User: The target is a bacterial four helix bundle protein: MHKYRDLKVWQRAMAFTITIYHESRAWPDSEKFGLISQIRRAATSIPLNIAEGSGSSSNKDFCRFLEIALRSTYEVMTAMDIAHGLEYLSTERTDILLAEADEIAAMIVGLMKSLGWEKAARPA

The starting minibinder is: SLKKMLKELNRLDDRMDEILDEIKANGKKPSEEQVKELKKAHQEDQRLYQRIQRRLARGDDDDDDDDD

Structure prediction before any mutation:
Amino acid sequence: MHKYRDLKVWQRAMAFTITIYHESRAWPDSEKFGLISQIRRAATSIPLNIAEGSGSSSNKDFCRFLEIALRSTYEVMTAMDIAHGLEYLSTERTDILLAEADEIAAMIVGLMKSLGWEKAARPA
Amino acid sequence: SLKKMLKELNRLDDRMDEILDEIKANGKKPSEEQVKELKKAHQEDQRLYQRIQRRLARGDDDDDDDDD
Repeated sequence: MHKYRDLKVWQRAMAFTITIYHESRAWPDSEKFGLISQIRRAATSIPLNIAEGSGSSSNKDFCRFLEIALRSTYEVMTAMDIAHGLEYLSTERTDILLAEADEIAAMIVGLMKSLGWEKAARPA
Repeated sequence: SLKKMLKELNRLDDRMDEILDEIKANGKKPSEEQVKELKKAHQEDQRLYQRIQRRLARGDDDDDDDDD
């Protein structure tokens, strides 16, 4: 069961999760069960849902897990914007991390499209 | 109890942080065992977090935990 480990998006999501844990270590202890908990839970969810989806019996099920991973990616982005607004995260670090999250989101969408996912309900 | 559940949530977060540090330190793809351990800790964390949120939504912040 090593197929997901070769997926580039999974590898990047794992590295991104590690980065989020390290970045949030410096945030105030008052956020331990608030923003820190929320961003870490969302970040960890990304690679784990990619991995779980890859073991699915159908492409449709795989895409269902990838949609969860995608939503979690956007949750991390929102949490980073909040952290930046609260001055826990510098503008420079926020920009770097948001660019990586954008890349991961694009890779998830690309994988879903390769599996037959259709963006039927999304207006431009 | 809420205090007991928050203590356990912190332990799970520390465990996940430790697993991720080990993965980074080795410089290799995480082993299947490491991913499985991370998944287990994450699932426990999510379940406990949901219980805490339900407790807080009821306005109950004292020790009336009966899950054991």

Advisor: All structures and binding outcomes here are computed, not measured.

User: Binder Pro30 touches target Arg5 and Trp10, while His42 rests against target Arg41, Thr44, Ser45 and Leu48. With the start as reference, tag Pro30 to Gln plus His42 to Val: better, worse or tie.

Advisor: Far worse, as predicted. No reliable complex emerges, so contacts cannot show which swap is responsible.

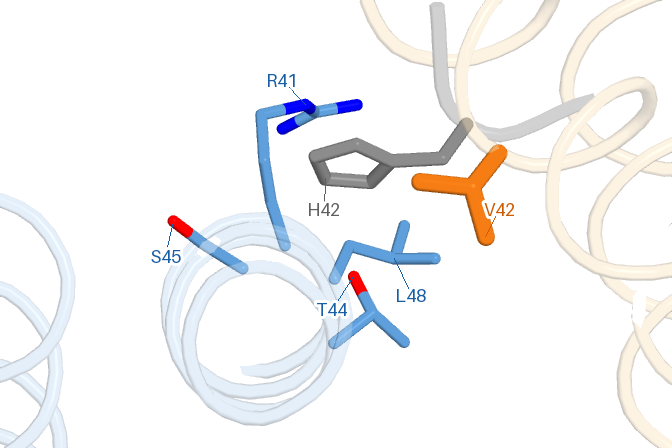
His42 to Val beside target Arg41, Thr44, Ser45 and Leu48, with the old side chain gray, the new orange and the target blue. Only one of the repeated predictions is pictured each time, with dashes for its possible hydrogen bonds; the text goes by what most predictions agree on, which may be fewer bonds.

User: Glu32 hydrogen-bonds to target Met1, and Tyr49 lies against target Arg41. What happens with Glu32 to Val and Tyr49 to Asp?

Advisor: Predicted binding improves, making this the reference. Val32 meets target His2, and Asp49 forms a salt bridge with target Arg41. Either could help.

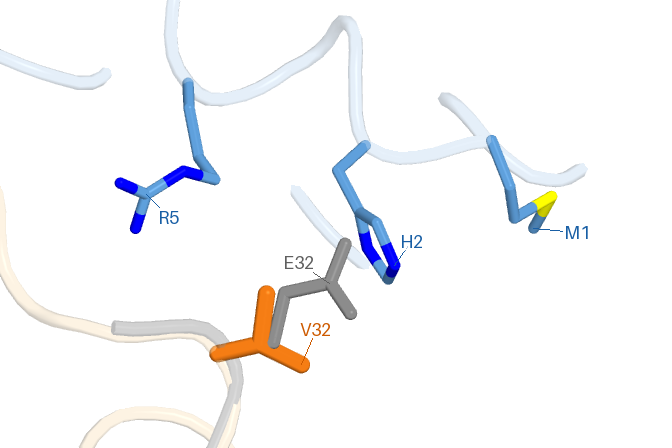
Glu32 to Val near target Met1 and His2.

User: Leu20 contacts target Thr17, Ile18 and Tyr21; Ser31 grazes target Arg5. Do Leu20 to Ile and Ser31 to Gly compromise binding?

Advisor: Yes, in the prediction. Ile20 loses target Thr17, and binder Asp13 loses its salt bridges. Isoleucine's branching near the backbone may shift the helix, though glycine could also loosen the loop.

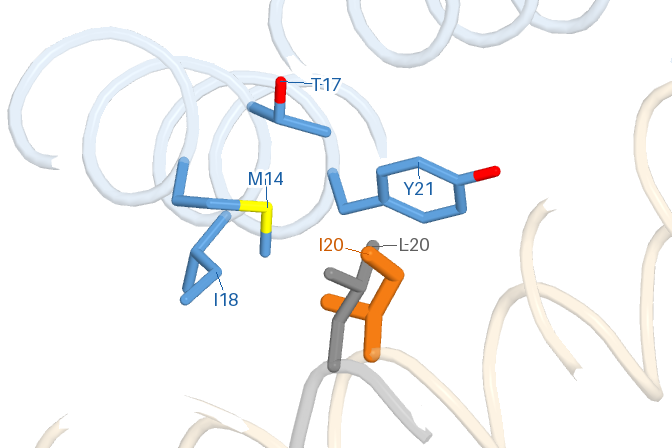
Leu20 to Ile near target Thr17, Ile18 and Tyr21.

User: Asn10 touches target Lys32 and Phe33; Asp17 meets target Tyr21 and Arg25. Tag Asn10 to Ser with Asp17 to Glu: better, worse or tie.

Advisor: Predicted better, and it becomes the reference. Both keep those contacts, and Glu17 adds a bridge to target Arg40, probably through its longer reach. Binder Asp13 loses its bridge to target Lys32.

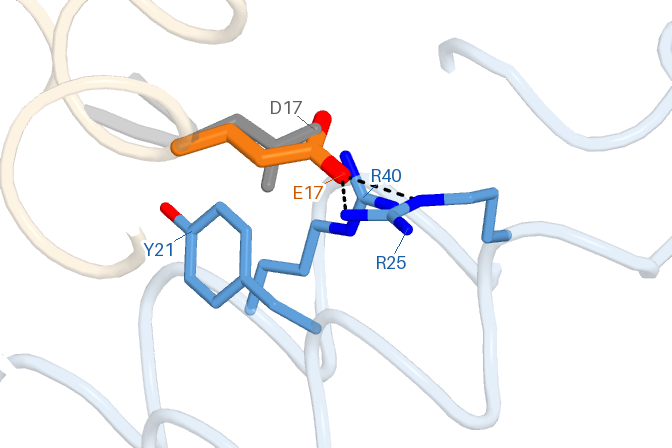
Asp17 to Glu near target Tyr21, Arg25 and Arg40.

User: Leu9 leans on target Phe33, and His42 on the patch around target Thr44. What happens with Leu9 to Phe and His42 to Arg?

Advisor: Modelled binding gets far weaker, with no dependable placement of the binder. Crowding or repulsion from target Arg41 is possible, but unconfirmed.

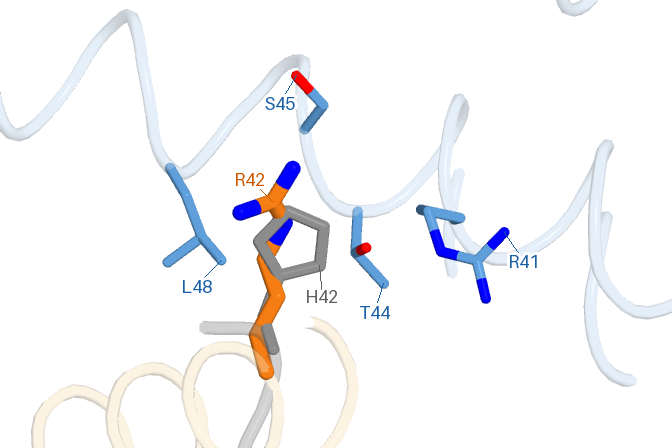
His42 to Arg near target Arg41, Thr44, Ser45 and Leu48.

User: Ile23 brushes target Met14 and Ile18; loop residue Lys29 touches target Arg5 and pairs with target Asp6. Tell me if Ile23 to Leu with Lys29 to Asn compromises binding.

Advisor: Yes, predicted binding suffers badly. Leu23 only skims target Met14, and Asn29 holds no lasting contact. Losing the loop's charge pair is a likely cause.

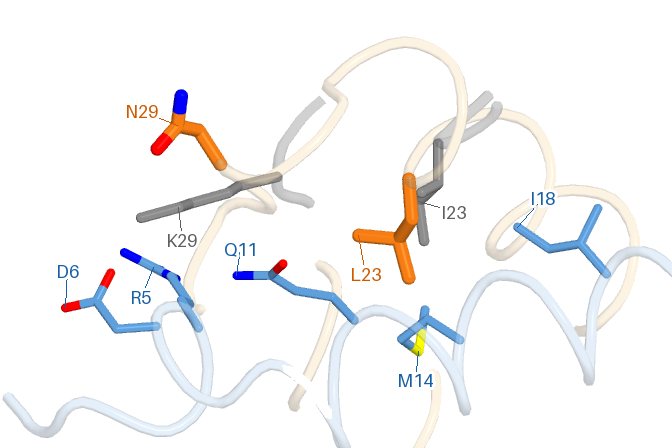
Lys29 to Asn and Ile23 to Leu near target Arg5, Asp6 and Met14.

User: Asp13 bridges to target Arg40; Val35 sits against target Tyr4 and Trp10. Is Asp13 to Lys with Val35 to Leu better, worse or a tie?

Advisor: Worse, by prediction. Leu35 keeps its partners. Lys13 reaches target Phe33 and Ser37 but approaches target Arg41, which may repel it. Binder Lys29 also loses its salt bridge.

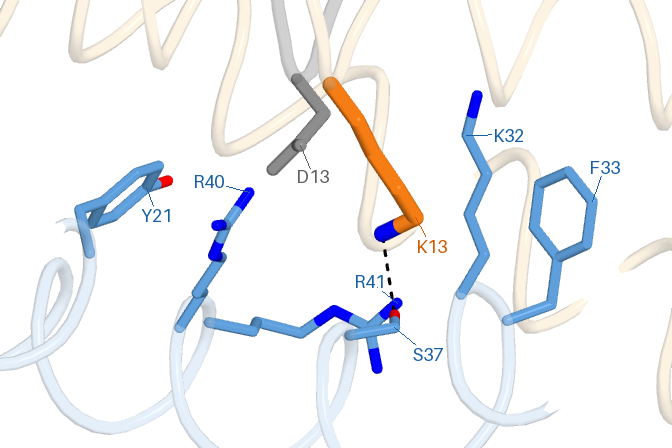
Asp13 to Lys near target Phe33, Ser37, Arg40 and Arg41.

User: Asp21 bonds with target His22 and Arg25, and Asp49 with target Arg41. What happens with Asp21 to Ala and Asp49 to Ser?

Advisor: Computed binding gets weaker. Ala21 disengages, while Ser49 hydrogen-bonds to target Arg41. Removing acids that face arginines probably costs attraction.

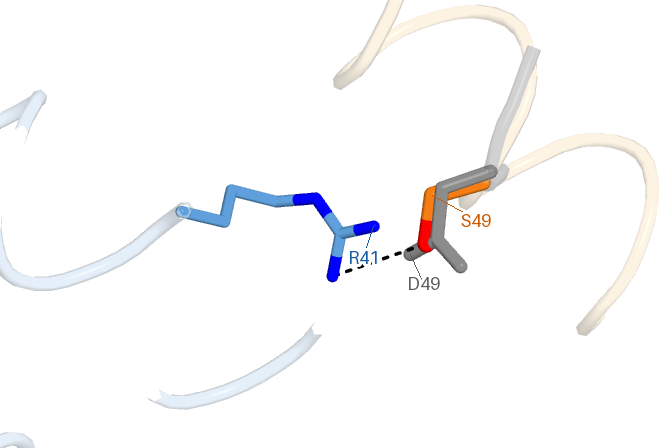
Asp49 to Ser beside target Arg41.

User: Leu9 touches target Phe33, and Gln46 touches target Arg41. Do Leu9 to Trp and Gln46 to Asp compromise binding?

Advisor: Yes, severely in the model. Trp9 contacts target Phe33 and Ser37, while Asp46 hardly reaches target Arg41. Tryptophan may be too bulky, but the contacts don't explain so large a drop.

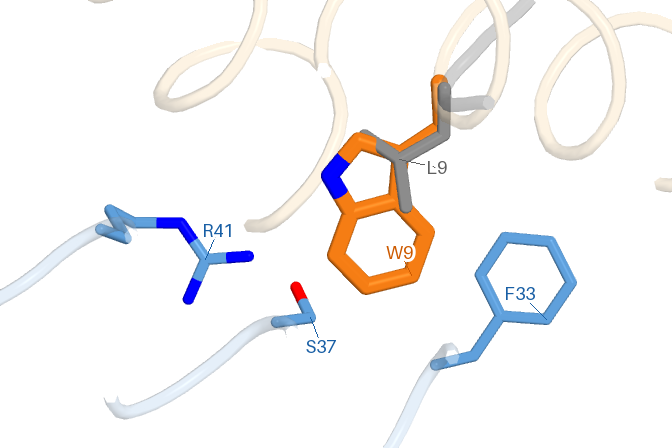
Leu9 to Trp near target Phe33 and Ser37.

User: Asp13 pairs with target Arg40, and Met16 grazes target Tyr21. Tag Asp13 to Met plus Met16 to Gln: better, worse or tie.

Advisor: Predicted better, so this candidate is the new reference. Met13 lies against target Lys32, Phe33 and Ser37, and Gln16 settles onto target Tyr21. Added packing may outweigh the lost bridge, especially as binder Glu17 already pairs with that arginine.

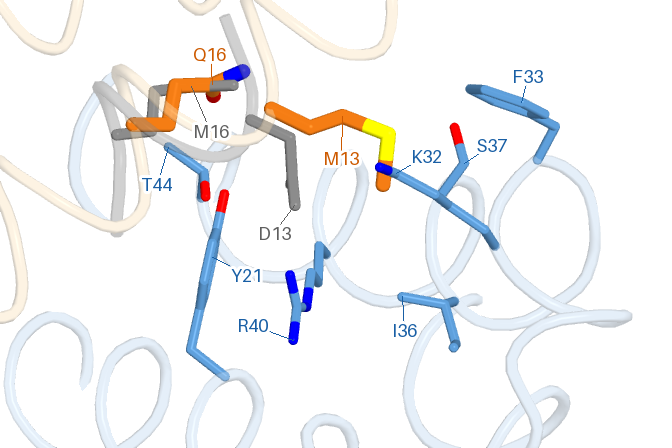
Asp13 to Met and Met16 to Gln near target Tyr21, Lys32, Phe33 and Ser37.

User: Leu6 contacts target Phe33; binder Leu48 has no consistent target partner. What happens with Leu6 to Tyr and Leu48 to Thr?

Advisor: Predicted binding is roughly unchanged, and the reference stays. Tyr6 keeps the contact and Thr48 gains none, suggesting both positions are tolerant.

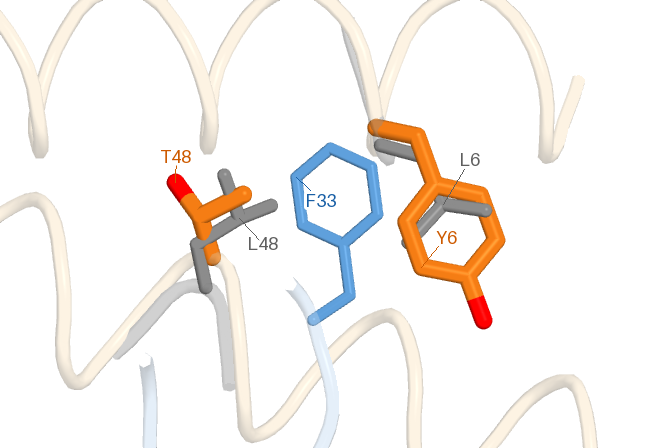
Leu6 to Tyr and Leu48 to Thr, with target Phe33.

User: Asp14 brushes target Lys32, and Asp45 bridges to target Arg41. Tell me if Asp14 to Thr with Asp45 to Ser compromises binding.

Advisor: Yes, it is expected to. Neither new residue holds onto the target, and the lost bridge seems the likelier cost.

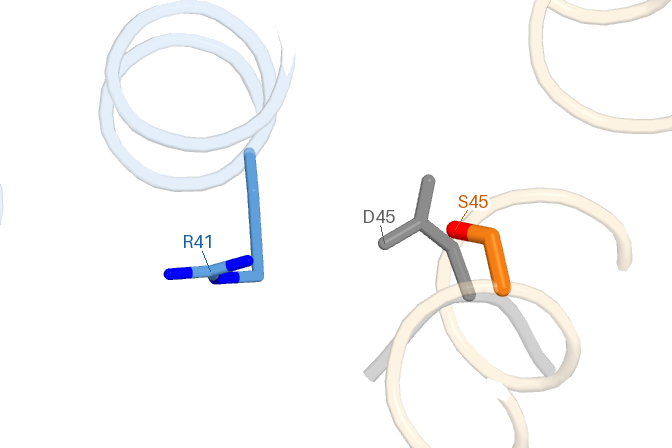
Asp45 to Ser beside target Arg41.

User: Leu6 meets target Phe33, and Asp45 pairs with target Arg41. Is Leu6 to Met with Asp45 to Gln better, worse or a tie?

Advisor: Worse, as computed. Met6 keeps its contact and Gln45 hydrogen-bonds to target Ser37, but binder positions 45 and 49 both lose their bridges. A neutral amide apparently cannot replace the charge.

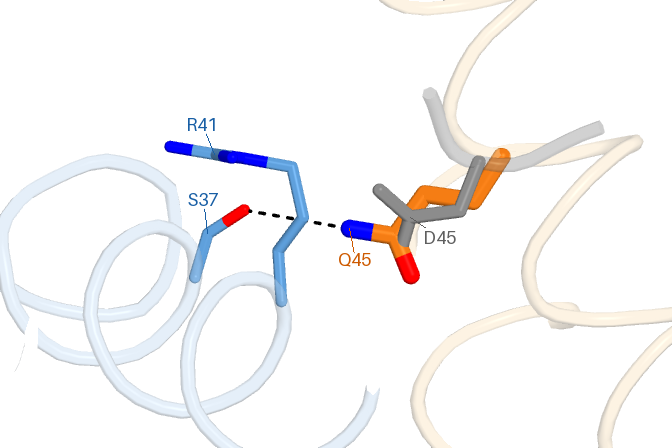
Asp45 to Gln near target Ser37 and Arg41.

User: Asp14 skims target Lys32; Gln46 rests on target Arg41. What happens with Asp14 to Gln and Gln46 to Asp?

Advisor: Nothing much in the prediction, so the reference holds. Gln14 makes no stable contact, and Asp46 rests on target Arg41. This hints that Trp9 was the problem when it accompanied Asp46, though the reference has since changed.

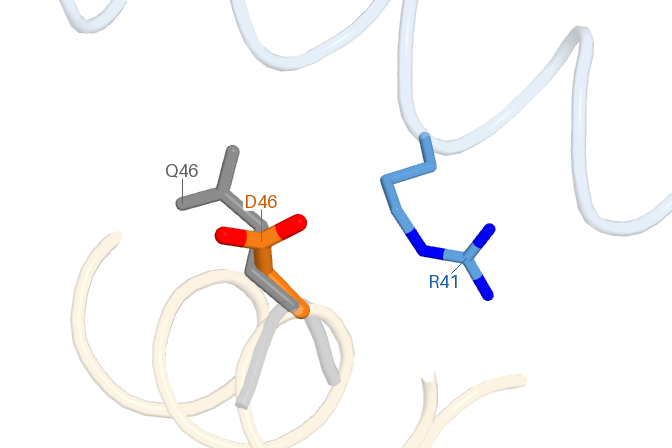
Gln46 to Asp beside target Arg41.

User: His42 covers target Arg41, Thr44, Ser45 and Leu48, and Asp49 bridges to that arginine. Do His42 to Ala and Asp49 to Ile compromise binding?

Advisor: Yes, predicted binding falls sharply, leaving no trustworthy arrangement to inspect. Every candidate replacing His42 ends this way, suggesting an anchor, although it is never swapped alone.

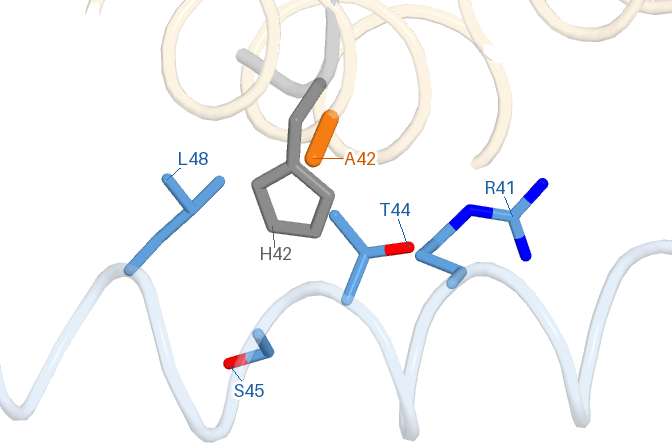
His42 to Ala, laid onto the reference's pose, near target Arg41, Thr44, Ser45 and Leu48.

User: Leu6 touches target Phe33, and Asp49 pairs with target Arg41. Tag Leu6 to Tyr with Asp49 to Tyr: better, worse or tie.

Advisor: A predicted tie, leaving the reference in place. Both tyrosines keep those partners, but the bridge goes, and binder Val32 loses target His2. Aromatic packing on arginine may substitute for charge at position 49.

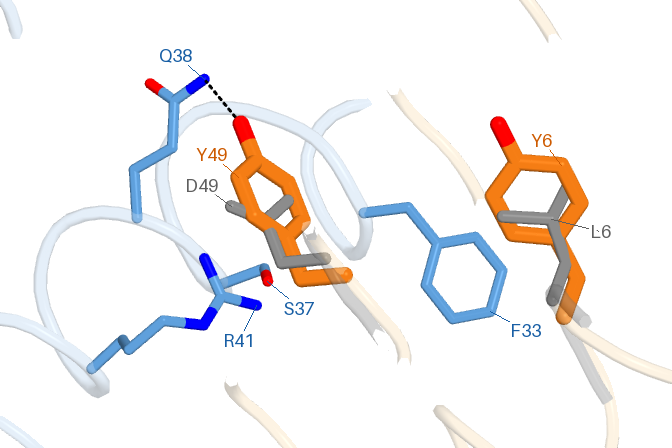
Asp49 to Tyr and Leu6 to Tyr near target Phe33 and Arg41.

User: Which design is best overall?

Advisor: The current reference, predicted to bind far better than the start. It carries Asn10 to Ser, Asp13 to Met, Met16 to Gln, Asp17 to Glu, Glu32 to Val and Tyr49 to Asp: SLKKMLKELSRLMDRQEEILDEIKANGKKPSVEQVKELKKAHQEDQRLDQRIQRRLARGDDDDDDDDD

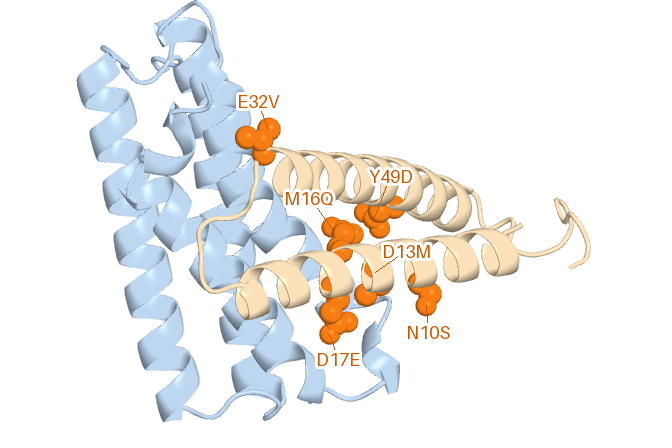
The final complex, with the target pale blue, the binder pale orange and the changed side chains as orange spheres.

User: What does this target want from a binder?

Advisor: Swaps come in pairs, so individual preferences are inferences. On the binder's first helix, the predictions favor hydrophobic side chains at 6, 9 and 13, with Ser10, around target Phe33. Gln16 and Leu20 cover target Tyr21, and acids at 17 and 21 face target Arg25, with Glu17 also reaching target Arg40.

In the loop, they favor Lys29 opposite target Asp6 and Pro30 against target Trp10. On the second helix, they favor Val32 by target His2, His42 on the patch around target Thr44, and Asp45 paired with target Arg41, backed by Asp or Tyr at 49.

They argue against replacing His42, neutralizing 29 or 45, placing a positive charge at 13, or putting a large aromatic at 9.